The target is a DUF4871 domain-containing protein from Bacillales.

Target sequence: MRNFIGFMLLVLILAGCSNEATTISKGWSVTPTIDLKINNEKGEELSDKWIGETGRLAISNNPFIEGKAQKYMWLLWGNQNDLVGKSFKVIATSEKGEEKTVLSDRTLGGSNWGAQASLPSMITLPTLGLWKLDAFVENKLHGTIIVKVGL

Starting minibinder sequence: SFDISGFSEEQQEAIEEIQELYVYYWQFPSLMTNEEFTKELREILDEYIPSLSEEDKEKIVEFFLEPPEAFNLETYRKTMKEFLDLLKELLSQ

A model of the two together, with the target as the first chain:
């Protein structure tokens, strides 16, 4: 009886060593590209790649180079009256915990590339690695894009 | 459209090519980097307006690297008018 109880407890302990505690925090992953289309004034269809999600938020698919300014067009989907003419701010946070406001005091413009609002911008990110870009409309989070800064 | 008849024929060619390049640069923002845009812009200036100094060509590059307030026809017209005024000023020196 004693050895049988000890053996069953050992077997239950070994059988209970399932690794259910490995809740892996979702790491930062680069936001995938999407394909968007636009017609030019001649009615020709043009396409381009964007980083983001149709129906929410996208930016132009230009490389992010450490310490170098590049152009990025922002596209925002939603109710046009809630977006166009509204204040727009972007806060960048690195995976290492660095924070930089990269756009502030900007006003959203009209439709572009099938989105209801848009904004041209020039952005510099200071260090290598993953950066989360949080886009705010009237101080309310609209969406988030994760990019990789290279060189 | 803009009245550029006061510029020389070569200066008018440069202006027209710069207009097309600028629209391409901002209309399709993921197709051309700042470095690619700068290179193309300098090539146009070097070819058609070689009388501009290197300093004055850099002023034109810096002008076009400023992001517009918005992307629409009104803002485009404002930018092009400001460019033409800058170009007249630089050419008058």
């Amino acid at each position: 009886m004693r050895n049988f109880i000890g053996f069953m407890l050992l077997v239950l302990i070994l059988a209970g060593c399932s690794n259910e505690a490995t809740t892996i925090s979702k790491g930062w992953s680069v936001t995938p590209t999407i394909d968007l289309k636009i017609n030019n004034e001649k009615g020709e269809e043009l396409s381009d790649k964007w980083i983001g999600e149709t129906g929410r938020l996208a930016i132009s698919n230009n490389p992010f180079i450490e310490g170098k300014a590049q152009k990025y067009m922002w596209l925002l989907w939603g109710n046009q009256n809630d977006l166009v003419g509204k204040s727009f701010k972007v806060i960048a946070t690195s995976e290492k915990g660095e924070e930089k406001t990269v756009l502030s005091d900007r006003t959203l413009g009209g439709s572009n590339w099938g989105a209801q609002a848009s904004l041209p911008s020039m952005i510099t990110l200071p260090t290598l690695g993953l950066w989360k870009l949080d886009a705010f409309v009237e101080n309310k989070l609209h969406g988030t894009i994760i990019v990789k800064v290279g060189l | 459209s803009f009245d550029i008849s006061g510029f020389s024929e070569e200066q008018q060619e440069a202006i027209e090519e710069i207009q097309e390049l600028y629209v391409y640069y901002w209309q399709f923002p993921s197709l051309m980097t700042n470095e690619e845009f700068t290179k193309e812009l300098r090539e146009i200036l070097d070819e058609y307006i070689p009388s501009l100094s290197e300093e004055d060509k850099e002023k034109i590059v810096e002008f076009f690297l400023e992001p517009p307030e918005a992307f629409n026809l009104e803002t485009y017209r404002k930018t092009m008018k400001e460019f033409l005024d800058l170009l007249k000023e630089l050419l008058s020196q």

All structures and effects on binding described here are computed predictions, not measurements.

## Round 1: Y25L/F28Y

The binder's Tyr25, in helix 1, rests against target Lys71 and hydrogen-bonds to it through the backbone. Phe28, in the following loop, lies on target Leu46 and Trp113. The pair of mutations is predicted to be neutral, so the starting sequence remains the working design. Tyr28 also reaches target Ile38, but Leu25 loses its hydrogen bond and binder Asn34 loses its bonds to the target backbone. Gains and losses may cancel.

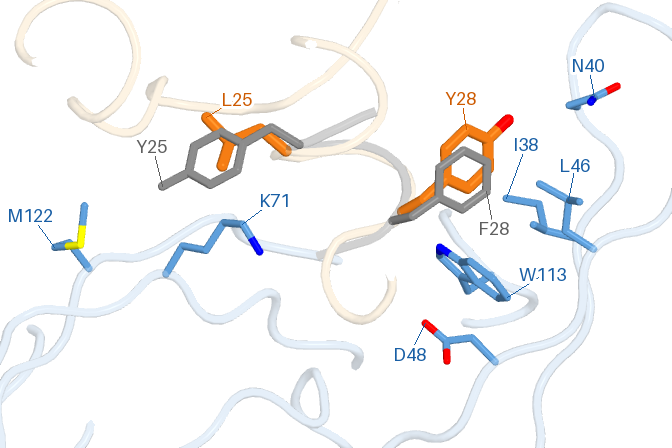
Y25L/F28Y, with old side chains in gray, new ones in orange, and target residues including Ile38, Leu46, Lys71 and Trp113 in blue. The close-ups each come from a single predicted structure, whose polar contacts are dashed; the text counts only contacts that most of the models share.

## Round 2: F28N

A small amide replaces the ring that lies on target Leu46 and Trp113. Predicted binding is much weaker, and the binder can no longer be placed reliably. Since tyrosine is tolerated in round 1, this hydrophobic patch probably needs a large, ring-like partner.

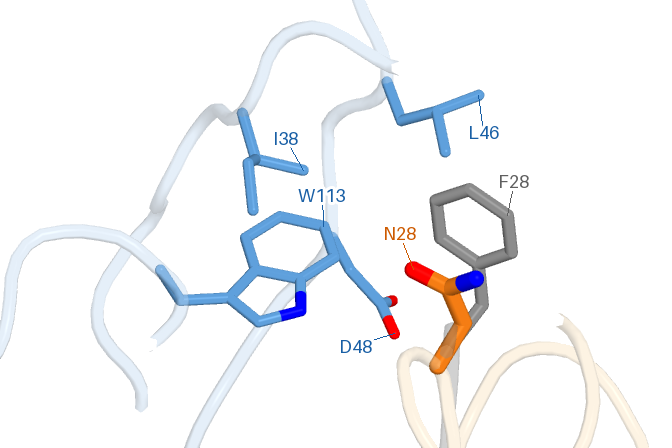
F28N beside target Ile38, Leu46 and Trp113.

## Round 3: Y25F/E69D

Tyr25, against target Lys71, gives up its hydroxyl. Glu69, a loop residue that grazes target Arg106, Thr107, Leu119 and Pro120, is shortened. Predicted binding is stronger, and both mutations enter the working design. The contacts stay the same, so they neither explain the gain nor assign it to either mutation.

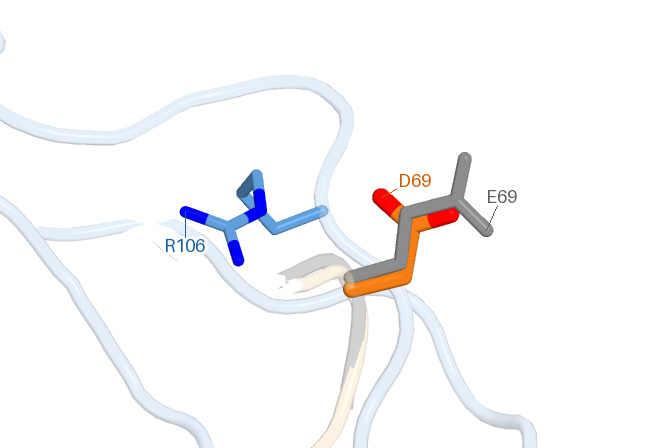
E69D near target Arg106.

## Round 4: E35L

Glu35, in helix 2, forms a salt bridge with target Lys68 and a hydrogen bond with target Gln70. Leucine here is predicted to be deleterious. It finds no lasting contact, and the loss of those polar interactions is the likely cost.

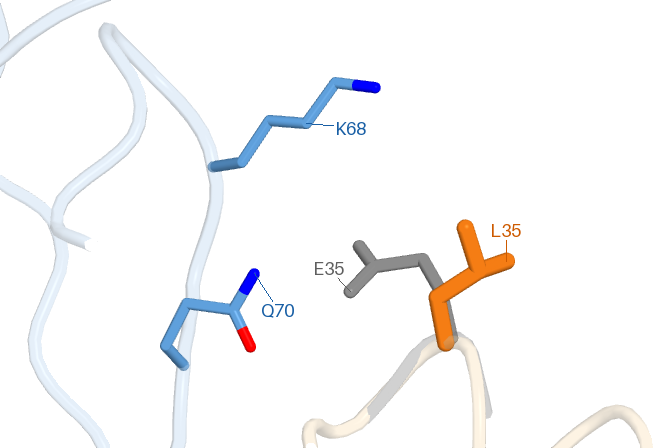
E35L with target Lys68 and Gln70.

## Round 5: T38I/A70E

Thr38, in helix 2, has no stable contact with the target, while the loop residue Ala70 brushes target Pro120. Together the mutations are predicted to be beneficial, and both are kept. Glu70 settles against target Gly109, and binder Trp26 gains contact with target Met122. Ile38 remains off the interface, which points to position 70, though this round cannot separate the two.

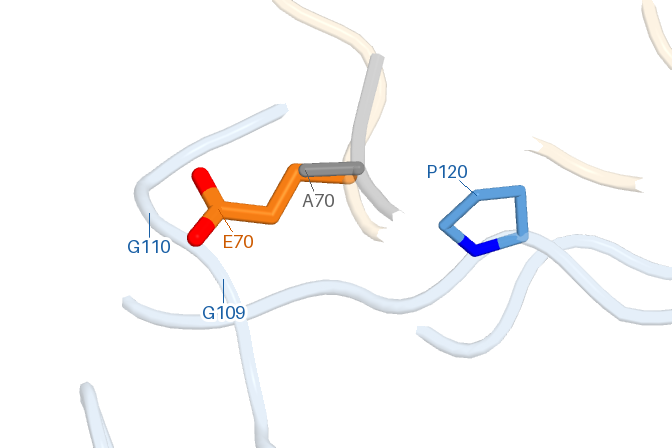
A70E near target Gly109, Gly110 and Pro120.

## Round 6: P67Y

The loop residue Pro67 sits against target Ser121 and Met122. With tyrosine, predicted binding is much weaker. The new side chain keeps Met122 and hydrogen-bonds to target Arg106, but leaves Ser121. Proline's compact, rigid ring may shape the loop in a way that an added hydrogen bond cannot replace.

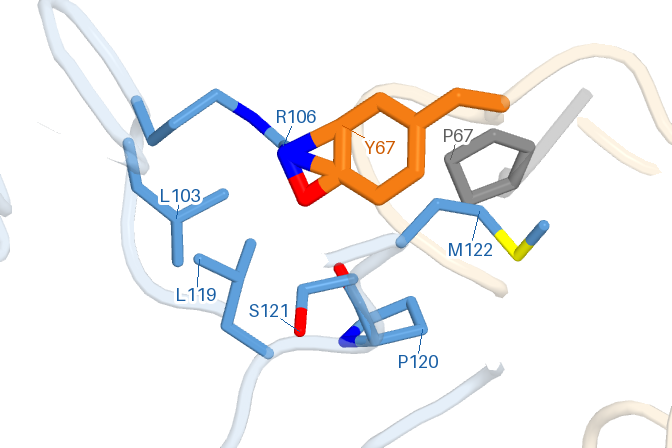
P67Y among target Arg106, Pro120, Ser121 and Met122.

## Round 7: L65E/E70S

Leu65, in helix 3, leans on target Met122, and Glu70 on target Gly109. The double mutation is predicted to be deleterious. Both contacts become marginal, and binder Ser30 and Asn34 each lose a hydrogen bond. A carboxylate is probably a poor neighbor for methionine, although either mutation could be responsible.

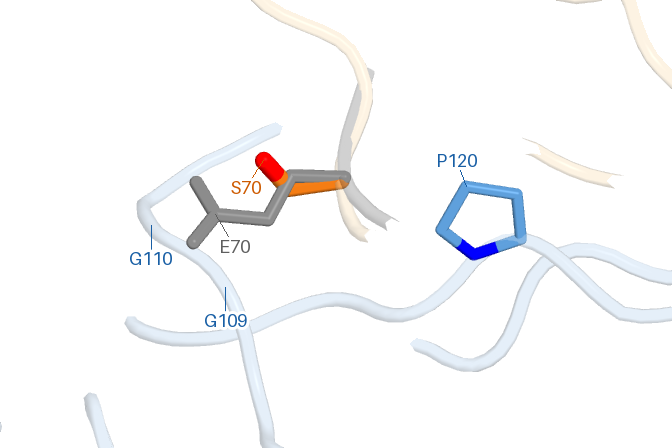
E70S with target Gly109, Gly110 and Pro120.

## Round 8: Q27M/D69N

Gln27, at the end of helix 1, makes a backbone hydrogen bond to target Trp113, while Asp69 skims target Arg106 and nearby residues. Predicted binding is weaker for this pair. Met27 keeps the bond and adds packing against Trp113, and Asn69 touches what aspartate did, so the contacts leave the loss unexplained.

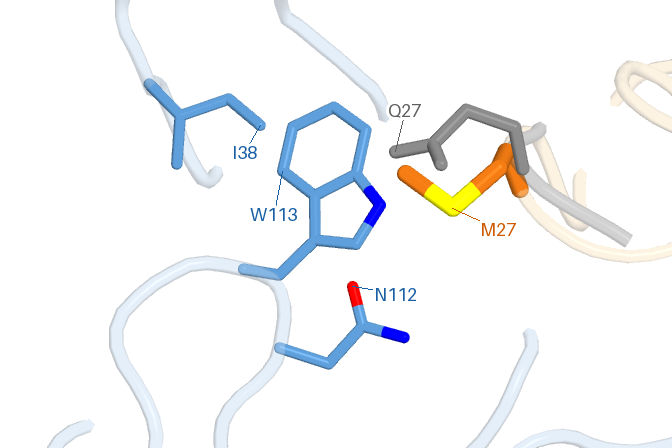
Q27M beside target Ile38, Asn112 and Trp113.

## Round 9: E70A

Glu70, which lies on target Gly109, reverts to alanine while Ile38 stays. The reversion is predicted to be deleterious. Ala70 only grazes target Gly109 and Pro120, apparently too short to fit closely. This isolates a contribution from Glu70 to the gain in round 5.

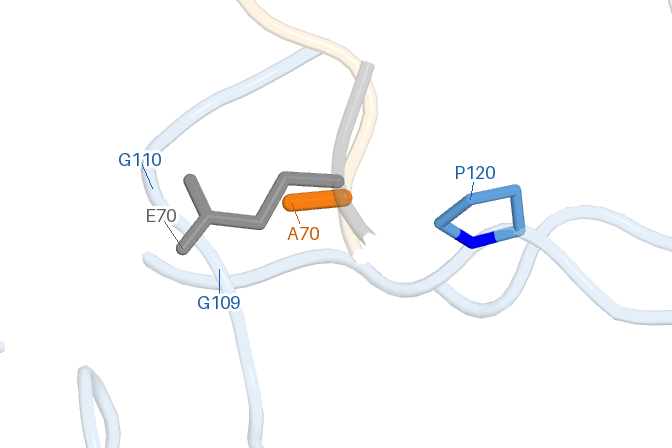
E70A near target Gly109, Gly110 and Pro120.

## Round 10: L65G

This mutation removes the helix 3 side chain that meets target Met122. Predicted binding weakens. Gly65 scarcely reaches the target, and binder Ser30 and Asn34 lose the same hydrogen bonds as in round 7. Lost packing and a more flexible helix may both contribute.

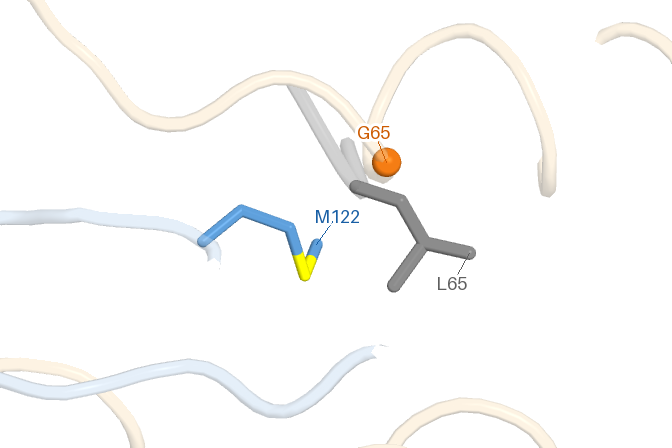
L65G opposite target Met122.

## Round 11: E70D

Glu70, against target Gly109, loses a methylene but keeps its charge. The mutation is predicted to be beneficial and joins the working design. Asp70 retains the Gly109 contact and adds a hydrogen bond to the backbone of target Gly110. Glycines leave the main chain accessible, and the shorter acid seems better placed to use it.

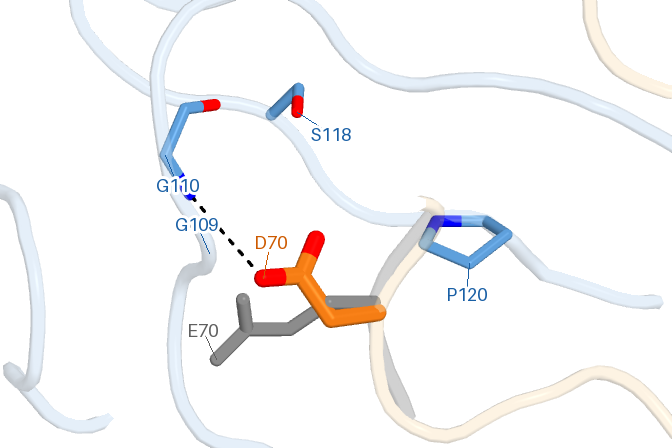
E70D with target Gly109, Gly110, Ser118 and Pro120.

## Round 12: L31K

Leu31, in the loop after helix 1, makes only glancing contact with target Asp48. With lysine, predicted binding is stronger, and the mutation is carried forward. Lys31 lies along Asp48, forms a salt bridge with it and hydrogen-bonds to the backbone of target Ser47. The gain probably comes from giving an acidic site a complementary charge.

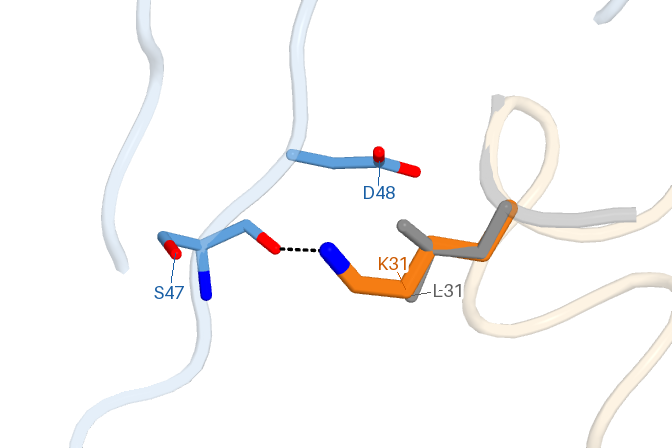
L31K beside target Ser47 and Asp48.

## Round 13: Q27E/D69S

Gln27 bonds through its backbone to target Trp113, and Asp69 lightly touches the surface around target Arg106. Replacing both is predicted to be neutral, and the working design stands. The contacts are preserved, which is plausible because one uses the main chain and the other is peripheral.

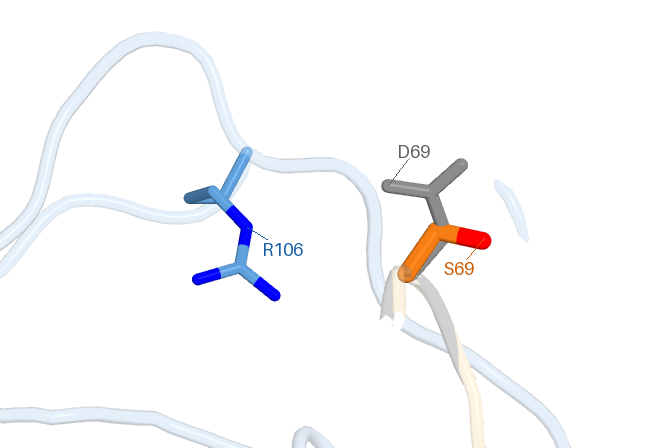
D69S near target Arg106.

## Round 14: S30I/D70P

The loop residue Ser30 hydrogen-bonds to target Asp48 and the backbone of Lys49, nestling against target Ser60 and Asn61. Asp70 engages target Gly109 and Gly110. Predicted binding is much weaker with the two mutations. Both new residues still touch the target, but the hydrogen bonds at both positions disappear. Nonpolar contact seems a poor substitute, though each mutation's share is unknown.

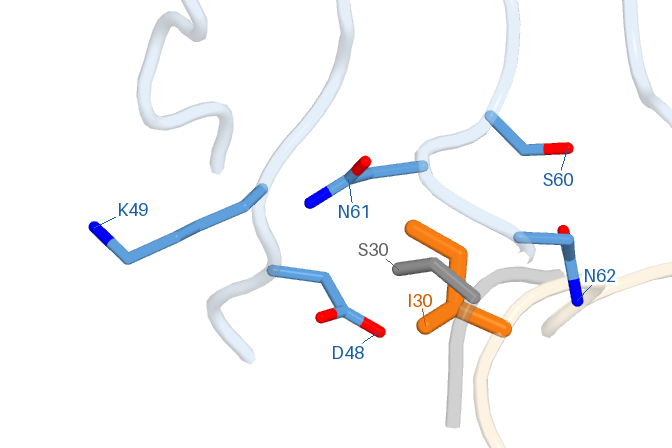
S30I among target Asp48, Lys49, Ser60 and Asn61.

## Round 15: Q27V/S30Y

These mutations replace Gln27, bonded to target Trp113, and Ser30, bonded to target Asp48 and Lys49. They are predicted to be strongly deleterious. Val27 loses its backbone bond, and Tyr30 touches target Asp48 and Asn61 without hydrogen bonding. Binder Lys31 also loses its bond to target Ser47, suggesting that the bulky ring may displace the loop.

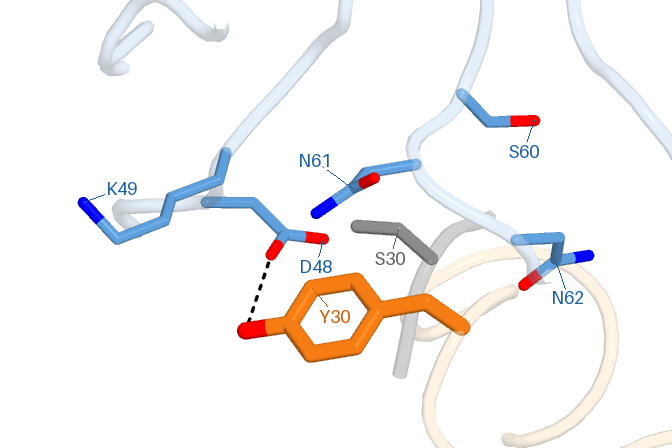
S30Y with target Asp48, Lys49, Ser60 and Asn61.

## Round 16: L65H

In the current working design, Leu65 only brushes target Met122. Histidine leaves predicted binding about the same and is not adopted. It packs against Met122, while other binder residues gain and lose hydrogen bonds to target Lys71. Alongside the glutamate and glycine variants, this suggests that a sizeable, largely uncharged side chain suffices.

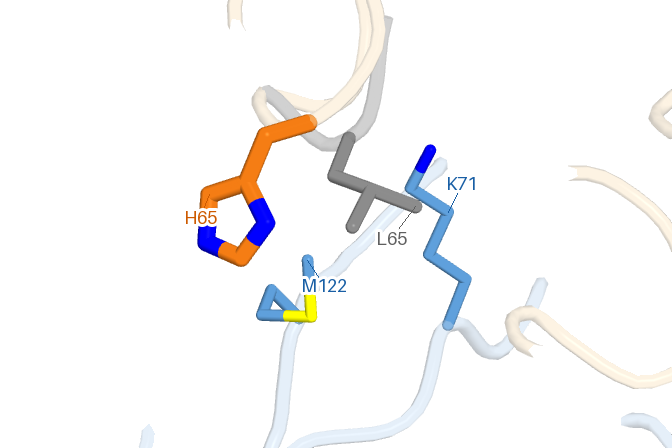
L65H beside target Lys71 and Met122.

## Round 17: S30V/K31M

Ser30 and Lys31 together make polar contacts with target Ser47, Asp48 and Lys49. When both become hydrophobic, predicted binding is much weaker. Val30 gains a backbone hydrogen bond to target Asn62, but the serine's bonds are gone, as are the lysine's hydrogen bond and salt bridge. Dismantling this network probably accounts for the loss.

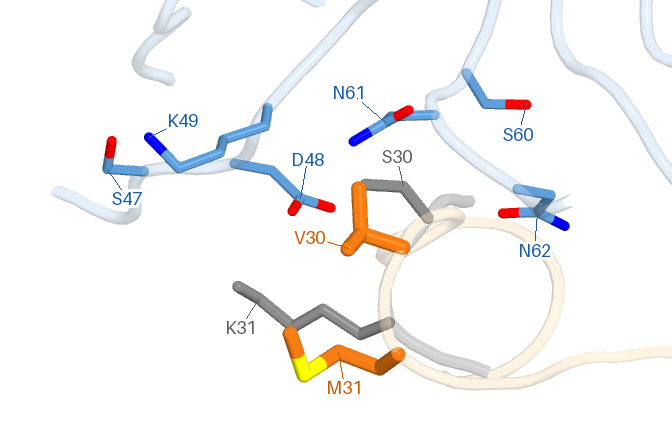
S30V/K31M among target Ser47, Asp48, Lys49 and Asn62.

## What the predictions favor

The best design is the working design from round 12, carrying Y25F/L31K/T38I/E69D/A70D. Its predicted binding is much stronger than that of the starting design, and its interface is modelled with confidence.

Final sequence: SFDISGFSEEQQEAIEEIQELYVYFWQFPSKMTNEEFIKELREILDEYIPSLSEEDKEKIVEFFLEPPDDFNLETYRKTMKEFLDLLKELLSQ

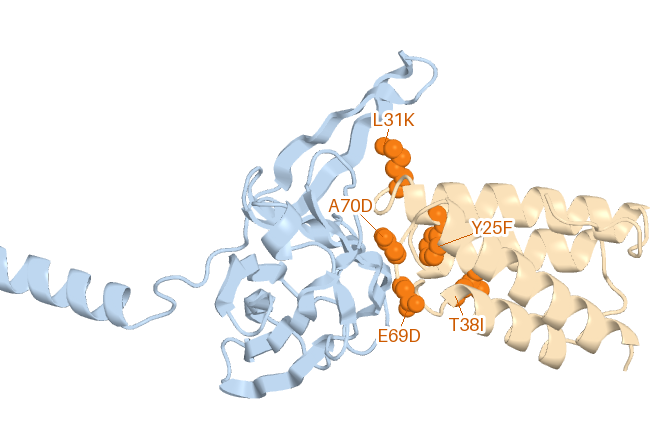
The final complex, with the target in pale blue, the binder in pale orange and the side chains that differ from the start as orange spheres.

Binder residues 25 to 35 carry most of the interface. The predictions favor aromatic rings at position 25, against target Lys71, and at 28, against target Leu46 and Trp113. They favor a small hydrogen-bonding serine at 30 and a positive charge at 31, both facing target Asp48, and glutamate at 35 near target Lys68 and Gln70. Binder Trp26 and Pro29 pack around target Met73, and Asn34 bonds to the target backbone, but these positions are untested.

A second binder segment does best with a sizeable uncharged residue at 65 and proline at 67, near target Met122, and aspartate at 70 against target Gly109 and Gly110.

The changes to avoid, by these predictions, are a small polar residue at 28, leucine at 35, glycine at 65, tyrosine at 67 and loss of the acid at 70. Every variant with a larger, more hydrophobic residue at 30 also fares much worse, although each carries a second mutation.